The target is the DNA/RNA-binding protein Alba, from unclassified Candidatus Bathyarchaeota.

Target sequence: MTHPPPQTSRDFVVVGLKPVMNYVVACMTLFNAGIGQVMLRARGRHISKTVDTINMLRSVFLKDLVVDGIEIGTDKHMSPEGKELFVSTIEIRISNP

Starting nanobody, numbered sequentially along the chain: QWQLVESGGGLVQAGGSLRLSCTASGFLVSRDTMGWYRQTAGNEREWVAFINAQGLLLYADSVKGRFTISRDNAKNTVYLQMNSLKPEDTAVYYCAAFSLRIEDFSWGQGTPVTVSS

Predicted complex (target, then binder):
């Protein structure tokens, strides 16, 4: 096999530096593989991209998409210079009934 | 080894039509989300159309009603039929295959399309 098959055991997408469409297609692939609820996780500047991903999913691909829950938080980490930094976090759970 | 090979680009007058082809080797187009992106100089690639394994078709607003994506599983090939072309459709068109494992697309080398006014 020269193109690995999708993994069907995970139920989450971590939204990062890639374009919105990458995460849209990832969510669609998980739903098509039979995952009932997908969780999107993001930090800091990627939070708005997570919402963009869900909005595009709902408006263009999955008209009946449901947002099951939203959890917000704050993480603490150290800068390369040793300074404490706080970053906002989000976890959004979605399902396609 | 696998690869994507695009063909069918060229020069066409506004209002004209072109059909792009993307032939895959090393994997089956029927099993993956396949699609087309395009890129103009100085800009990021933008998605144009997708077809998923179940046959769901998706189009960017800028091309709806003018472009049609399709797949021929026997030829392991994905097509983009581009009608009513406009100068703003001028770009390099890339075939794309999505891999969930890397959460990213694999690309062909691209086929240039120029639409003259």
């Amino acid at each position: 096999m020269t193109h690995p098959p999708p993994q069907t055991s995970r139920d989450f997408v971590v939204v990062g530096l890639k374009p919105v469409m990458n995460y849209v297609v990832a969510c669609m692939t998980l739903f098509n593989a039979g995952i009932g609820q997908v969780m999107l996780r993001a930090r800091g500047r990627h939070i708005s991209k997570t919402v963009d991903t869900i909005n595009m999913l709902r408006s263009v691909f999955l008209k009946d998409l449901v947002v099951d829950g939203i959890e917000i938080g704050t993480d603490k980490h150290m800068s390369p210079e040793g300074k404490e930094l706080f970053v906002s976090t989000i976890e959004i759970r979605i399902s396609n009934p | 080894q696998w690869q994507l090979v695009e063909s069918g680009g060229g020069l066409v007058q506004a209002g004209g039509s072109l059909r792009l082809s993307c032939t895959a080797s090393g994997f089956l187009v029927s099993r993956d989300t396949m699609g087309w992106y395009r890129q103009t100089a100085g800009n990021e690639r933008e998605w144009v159309a997708f077809i998923n394994a179940q046959g769901l078709l998706l189009y960017a607003d800028s091309v709806k009603g003018r472009f049609t994506i399709s797949r021929d599983n026997a030829k392991n090939t994905v097509y983009l039929q581009m009608n009513s072309l406009k100068p703003e459709d001028t770009a390099v068109y890339y075939c794309a295959a999505f891999s969930l494992r890397i959460e990213d697309f694999s690309w062909g080398q691209g086929t240039p399309v120029t639409v003259s006014s």

All structures and outcomes here were computed with a structural model, so they are plausible but untested by experiment.

## Phe98→Leu

Substituting Phe98→Leu in the binder's CDR3 made predicted binding much weaker. In the starting template, the ring lay against the target's helical residues Asn22, Val25 and Ala26. The mutant could not be placed reliably, which suggests that this template depended on the broader aromatic surface.

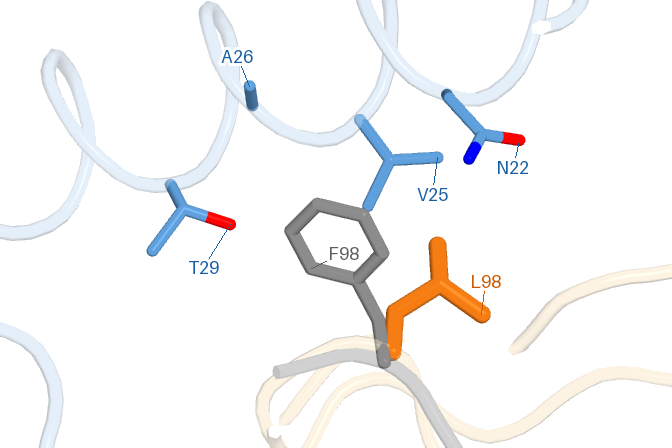
Phe98→Leu overlaid on the template's pose, with the old side chain gray, the new one orange, and target Asn22, Val25, Ala26 and Thr29 blue. Each close-up shows one of several predicted models, with close polar atoms joined by dashes; the text goes by what most predictions agree on, which may be fewer bonds.

## Gly26→Asp/Phe98→Leu/Ser99→Asn

With Gly26→Asp/Phe98→Leu/Ser99→Asn, predicted binding was again much weaker, and no dependable pose emerged. Binder Gly26 had only grazed target His3, and Ser99 had no consistent partner. Leu98 alone could account for the result, and the other substitutions did not rescue it.

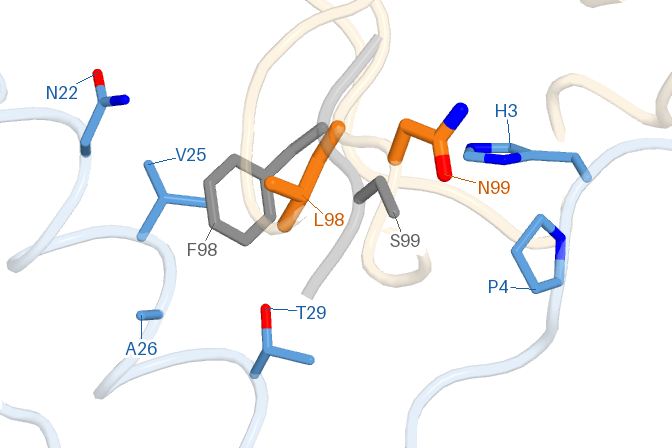
Phe98→Leu/Ser99→Asn overlaid on the template's pose, with target His3, Asn22, Val25 and Ala26.

## Asp104→Ile

The CDR3 mutant Asp104→Ile was predicted to bind much more weakly. The aspartate had rested against target Lys18 and hydrogen-bonded to Asn22. An isoleucine side chain offers neither that bond nor a charge complementary to lysine, which may explain why the mutant had no clear binding position.

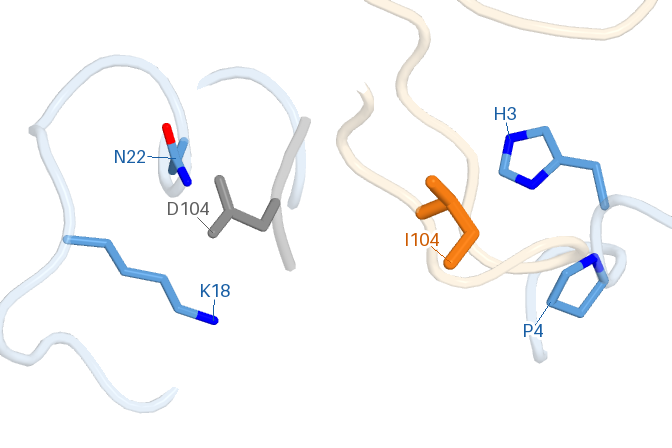
Asp104→Ile overlaid on the template's pose, with target His3, Pro4, Lys18 and Asn22.

## Asn52→Leu

Asn52→Leu in CDR2 strengthened predicted binding, and this mutant became the template. Where asparagine had only brushed target Met28 and Asn32, leucine packed against both, probably because a nonpolar side chain better suits the methionine. Binder Thr33 also traded its contact with target Val25 for a hydrogen bond to Thr29, while binder Phe50 took up packing against that valine.

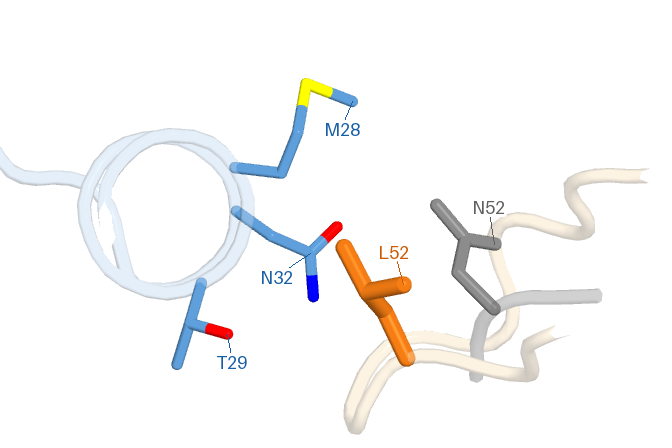
Asn52→Leu beside target Met28, Thr29 and Asn32.

## Gln54→Arg

Predicted binding grew stronger with Gln54→Arg, which was carried forward. The CDR2 glutamine had already touched and hydrogen-bonded to target Asn32. Arginine kept the packing and made hydrogen bonds involving both its own backbone and that of Asn32, which may anchor the loop more firmly near the end of the target helix.

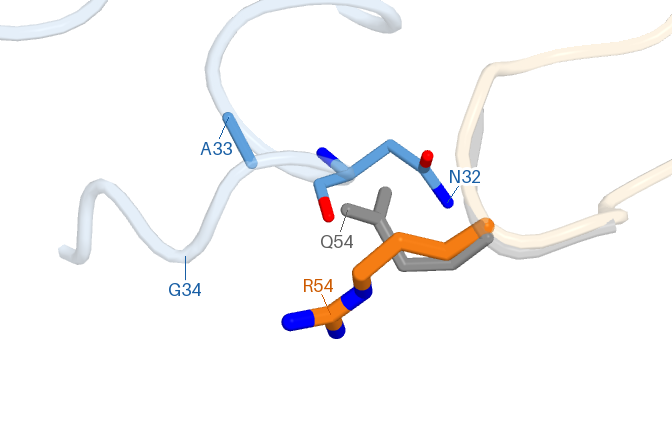
Gln54→Arg with target Asn32, Ala33 and Gly34.

## Asp32→Tyr

In CDR1, Asp32→Tyr left predicted binding much weaker than the template's. The aspartate had made no lasting contact with the target, and the mutant had no reliable pose, so the contacts do not explain the loss.

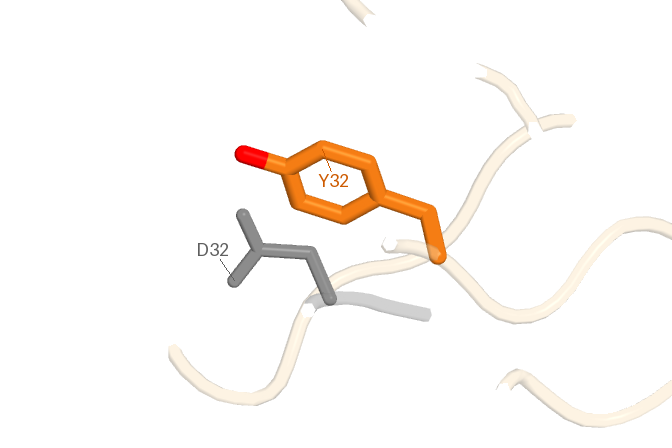
Close-up of the binder's Asp32→Tyr substitution.

## Arg54→Asn

Arg54→Asn weakened predicted binding, so arginine stayed. Asparagine still packed against and hydrogen-bonded to target Asn32, but the bond to that residue's backbone disappeared, as did binder Glu103's contacts with target Val14 and Tyr23. Since glutamine also ranked below arginine, greater reach or positive charge may matter here.

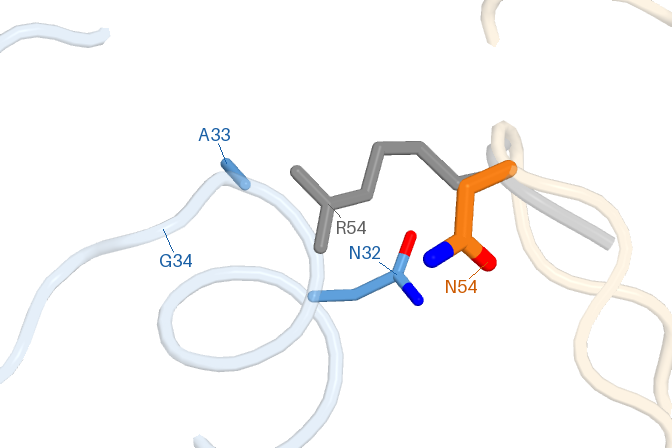
Arg54→Asn with target Asn32, Ala33 and Gly34.

## Phe98→Tyr/Leu100→Phe/Phe105→Tyr

Together, the CDR3 substitutions Phe98→Tyr/Leu100→Phe/Phe105→Tyr gave much weaker predicted binding. Both tyrosines kept their predecessors' partners, while Phe100 gave up target Arg10 and gained Pro6 and Thr29. The binder shifted, losing backbone hydrogen bonds from Arg54 to target Asn32 and from Ile102 to target Lys18. The added bulk may have fitted poorly against the helix, though no single substitution can be blamed.

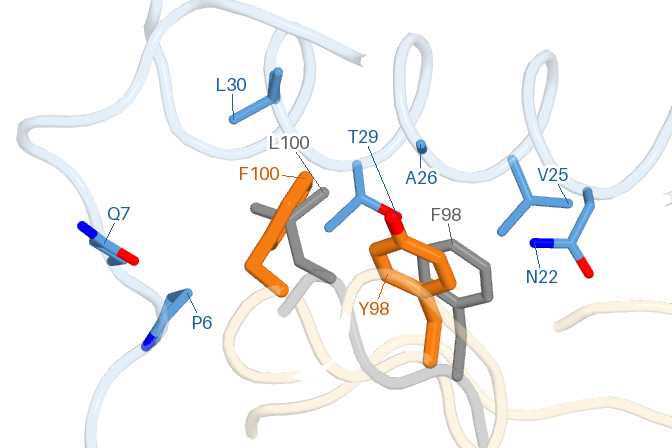
Phe98→Tyr/Leu100→Phe with target Pro6, Val25, Ala26, Thr29 and Leu30.

## Arg101→Tyr

Binding was predicted to be weaker with Arg101→Tyr in CDR3. A glancing contact with target Arg10 gave way to equally marginal ones with Pro4 and Gln7. The cost may have been indirect, since binder Leu100 stopped packing against target Arg10 and binder Glu103 lost its hold on target Val14.

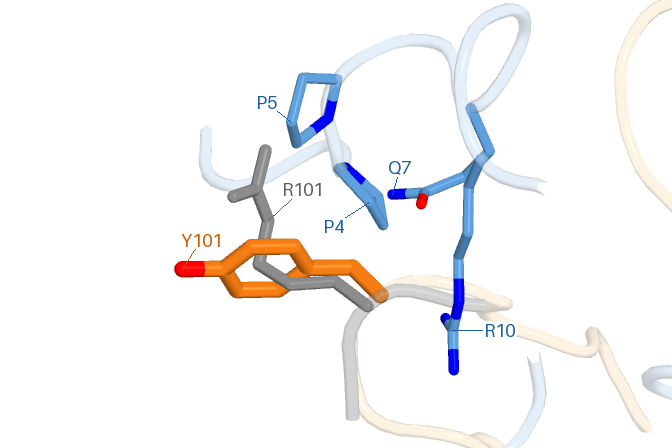
Arg101→Tyr near target Pro4, Pro5, Gln7 and Arg10.

## Ser99→Ile

Ser99→Ile left predicted binding about the same, and the template was retained. Neither side chain engaged the target consistently, which fits a CDR3 position that can accept extra bulk without profiting from it.

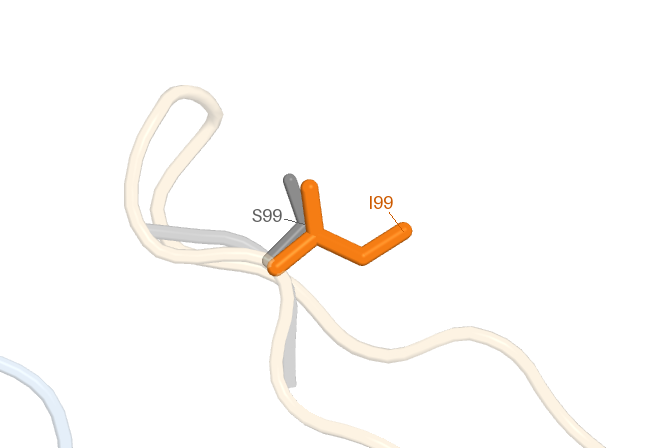
Close-up of the binder's Ser99→Ile substitution.

## Asp32→Tyr/Ser99→Ile/Arg101→Glu

Combining Asp32→Tyr/Ser99→Ile/Arg101→Glu made predicted binding much stronger, and all three entered the template. Tyr32 now lay against target Gln7, Ile99 still had no regular partner, and Glu101 lightly touched target Thr8 and Arg10. Replacing a positive charge with a negative one near Arg10 plausibly helped, although this mutant did not separate the contributions. Tyr32 had been very unfavorable alone, so its effect apparently depended on the accompanying substitutions.

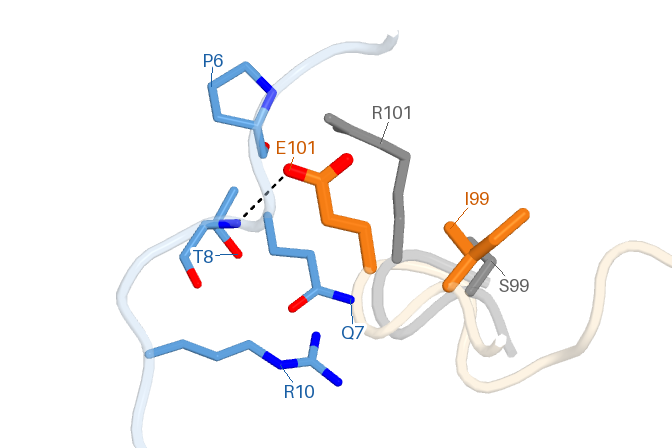
Ser99→Ile/Arg101→Glu with target Pro6, Gln7, Thr8 and Arg10.

## Phe50→Trp/Ala53→Ser/Phe105→Tyr

Against the new template, Phe50→Trp/Ala53→Ser/Phe105→Tyr showed weaker predicted binding. Trp50 kept target Met21 and Val25 and reached Phe61, but binder Leu58 lost both Phe61 and Met28, perhaps displaced by the larger ring. Ser53 preserved the backbone hydrogen bond to target Asn32. Tyr105 only skimmed target Val25, where phenylalanine had packed against Asn22 and Val25, so either aromatic substitution could have been costly.

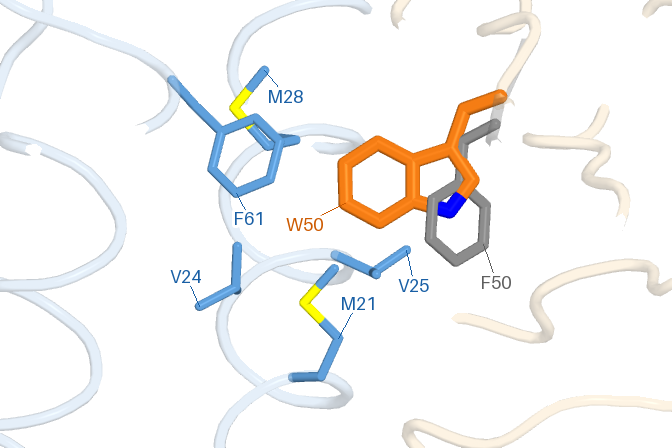
Phe50→Trp among target Met21, Val24, Val25, Met28 and Phe61.

## Glu101→Arg

The reversion Glu101→Arg sharply weakened predicted binding, isolating the glutamate as important to this template. Arginine made only slight contact with target Arg10, and binder Leu100 no longer packed there. With so little direct contact, charge is the likeliest explanation. The earlier tyrosine mutant suggests that simply removing the positive charge was not enough.

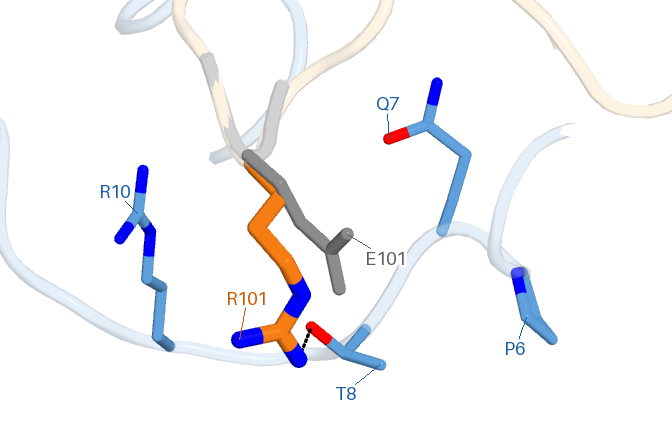
Glu101→Arg near target Pro6, Gln7, Thr8 and Arg10.

## Phe98→Glu/Leu100→Asp/Asp104→Glu

Predicted binding was much weaker for Phe98→Glu/Leu100→Asp/Asp104→Glu. Glu98 formed a salt bridge with target Lys18 and hydrogen bonds to Gln7 and Asn22, but left Val25. Asp100 lost leucine's packing against target Arg10, Ala26 and Leu30, and Glu104 lost the hydrogen bond to target Asn22. The new polar contacts apparently could not make up for these losses, many of them on the helix's nonpolar face.

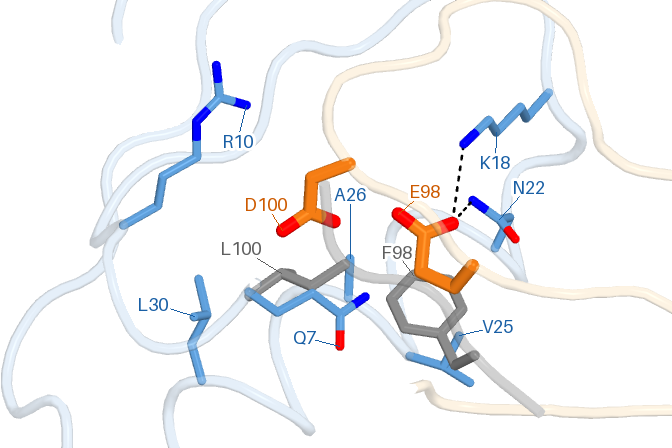
Phe98→Glu/Leu100→Asp with target Arg10, Lys18, Asn22, Val25, Ala26 and Leu30.

## Phe98→Leu on the updated template

This time, Phe98→Leu left predicted binding essentially unchanged, and it was not adopted. Leucine kept target Val25, exchanged Ala26 for Thr29 and made a backbone hydrogen bond to Gln7. The same substitution had badly hurt the starting design, so the substitutions accumulated since then probably made the interface less reliant on this ring.

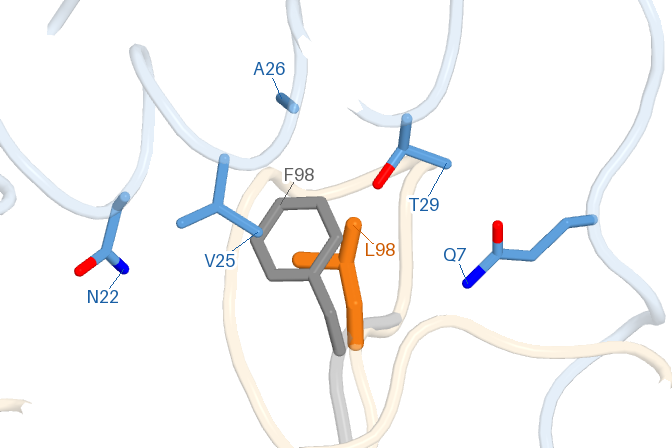
Phe98→Leu with target Gln7, Asn22, Val25, Ala26 and Thr29.

## Leu52→Ile/Phe98→Val/Leu100→Glu

The mutant Leu52→Ile/Phe98→Val/Leu100→Glu had much weaker predicted binding. Ile52 touched target Val25 in place of Met28, while Val98 still reached target Val25 and Ala26. Glu100 kept the backbone hydrogen bond to target Arg10 but no longer packed against Arg10 or Leu30. Binder Arg54 also lost part of its grip on target Asn32. Poorer nonpolar packing in both loops is a reasonable reading, though the effects were not separated.

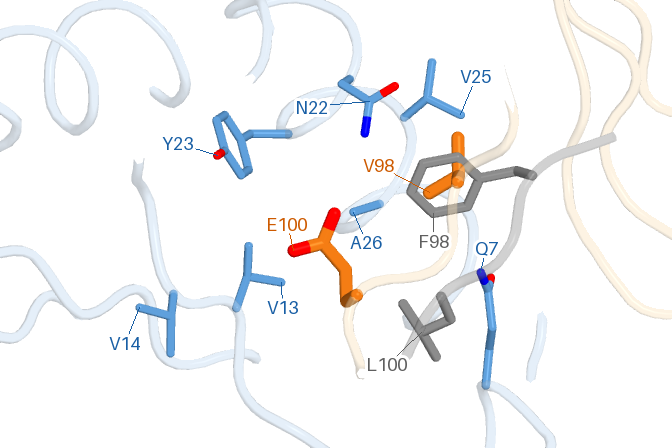
Phe98→Val/Leu100→Glu with target Gln7, Val13, Val14, Tyr23, Val25 and Ala26.

## Leu28→Ala/Ala53→Pro/Glu101→Arg

Leu28→Ala/Ala53→Pro/Glu101→Arg greatly weakened predicted binding. Binder position 28 had no stable contact before or after. Proline, which lacks a backbone NH, lost alanine's hydrogen bond to target Asn32, and Arg101 again put a positive charge near target Arg10. That reversion was very damaging alone, so the cost of the other substitutions remained uncertain.

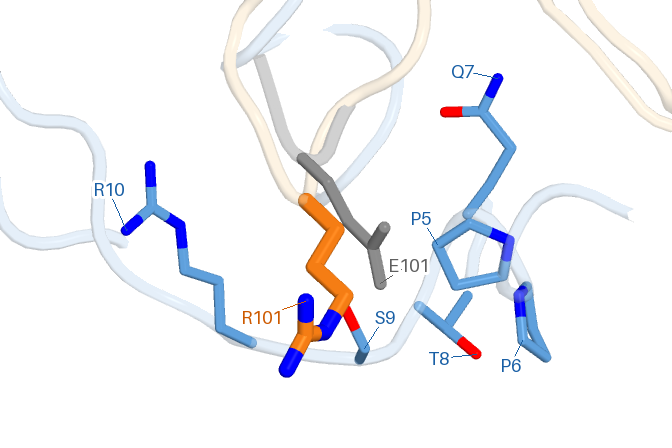
Glu101→Arg beside the target segment from Pro5 to Arg10.

## Glu103→Ala

Little changed in predicted binding with Glu103→Ala, and the template kept its CDR3 glutamate. That residue had formed a salt bridge with target Arg10, hydrogen-bonded to the Val14 backbone and packed against Val13, Val14 and Tyr23. Alanine retained only the Tyr23 contact and a backbone hydrogen bond to target Asn22. The contacts do not explain this tolerance, though the cost of stripping water from glutamate may have offset its interactions.

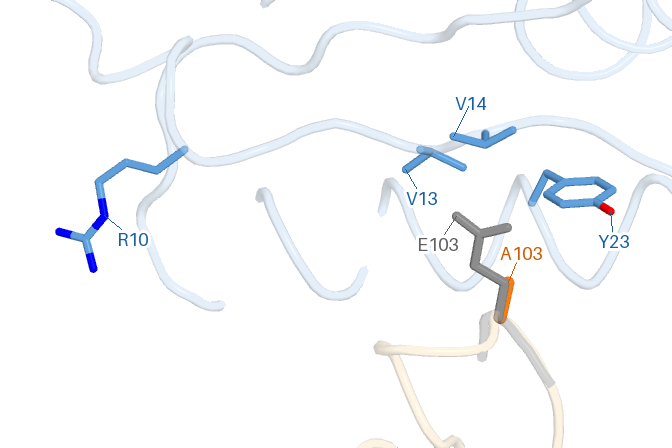
Glu103→Ala with target Arg10, Val13, Val14 and Tyr23.

## Tyr32→Leu/Arg54→His/Leu100→Glu

With Tyr32→Leu/Arg54→His/Leu100→Glu, predicted binding became much weaker. In the template, Tyr32 had met target Gln7, Arg54 had held target Asn32 and Ala33, and Leu100 had lain against target Arg10, Ala26 and Leu30. Altering all three CDRs may have removed too much support, but the mutant gave no trustworthy pose to confirm this.

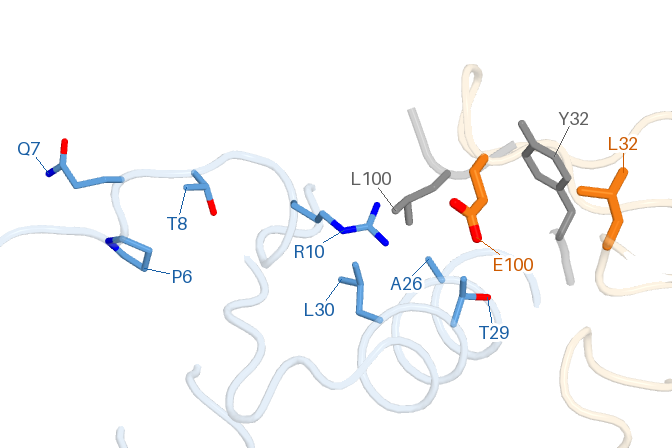
Tyr32→Leu/Leu100→Glu with target Gln7, Arg10, Ala26, Thr29 and Leu30.

## The resulting design

The best design carried Asp32→Tyr/Asn52→Leu/Gln54→Arg/Ser99→Ile/Arg101→Glu. Its predicted binding was much stronger than the starting nanobody's, and its interface was modelled with confidence.

Final sequence: QWQLVESGGGLVQAGGSLRLSCTASGFLVSRYTMGWYRQTAGNEREWVAFILARGLLLYADSVKGRFTISRDNAKNTVYLQMNSLKPEDTAVYYCAAFILEIEDFSWGQGTPVTVSS

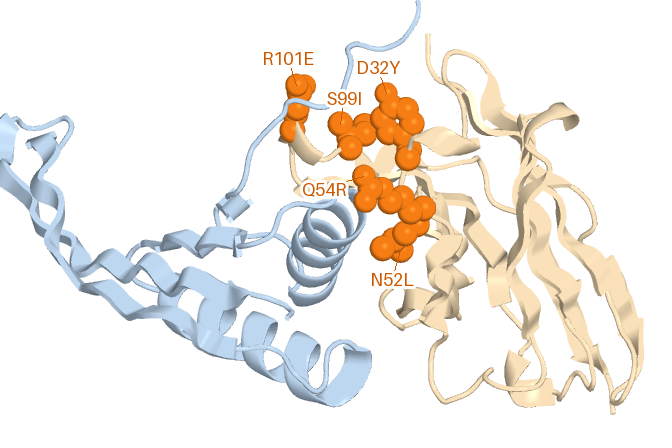
The whole complex, with the target pale blue, the binder pale orange and the side chains that differ from the start as orange spheres.

## What the target wants from a binder

The predictions favored nonpolar cover for the target's helical face from Met21 to Leu30, along with Phe61. Binder Trp47, Phe50, Leu52, Leu58, Phe98, Leu100 and Phe105 supplied it. Single substitutions supported leucine at 52 and phenylalanine at 98, where leucine sufficed only in the later template.

Around that surface, the predictions favored binder Arg54 against target Asn32, binder Asp104 beside target Lys18 and Asn22, and binder Glu101 near target Arg10. The binder's Tyr32 was accepted only alongside Ile99 and Glu101. Its position 99 tolerated serine or isoleucine, and 103 tolerated alanine despite the contacts lost.

The predictions argued against arginine or tyrosine at binder position 101, asparagine at 54 and isoleucine at 104. They also disfavored acidic residues at 98 and 100 and bulkier aromatics across the nonpolar face, although that evidence came only from mutants with several substitutions.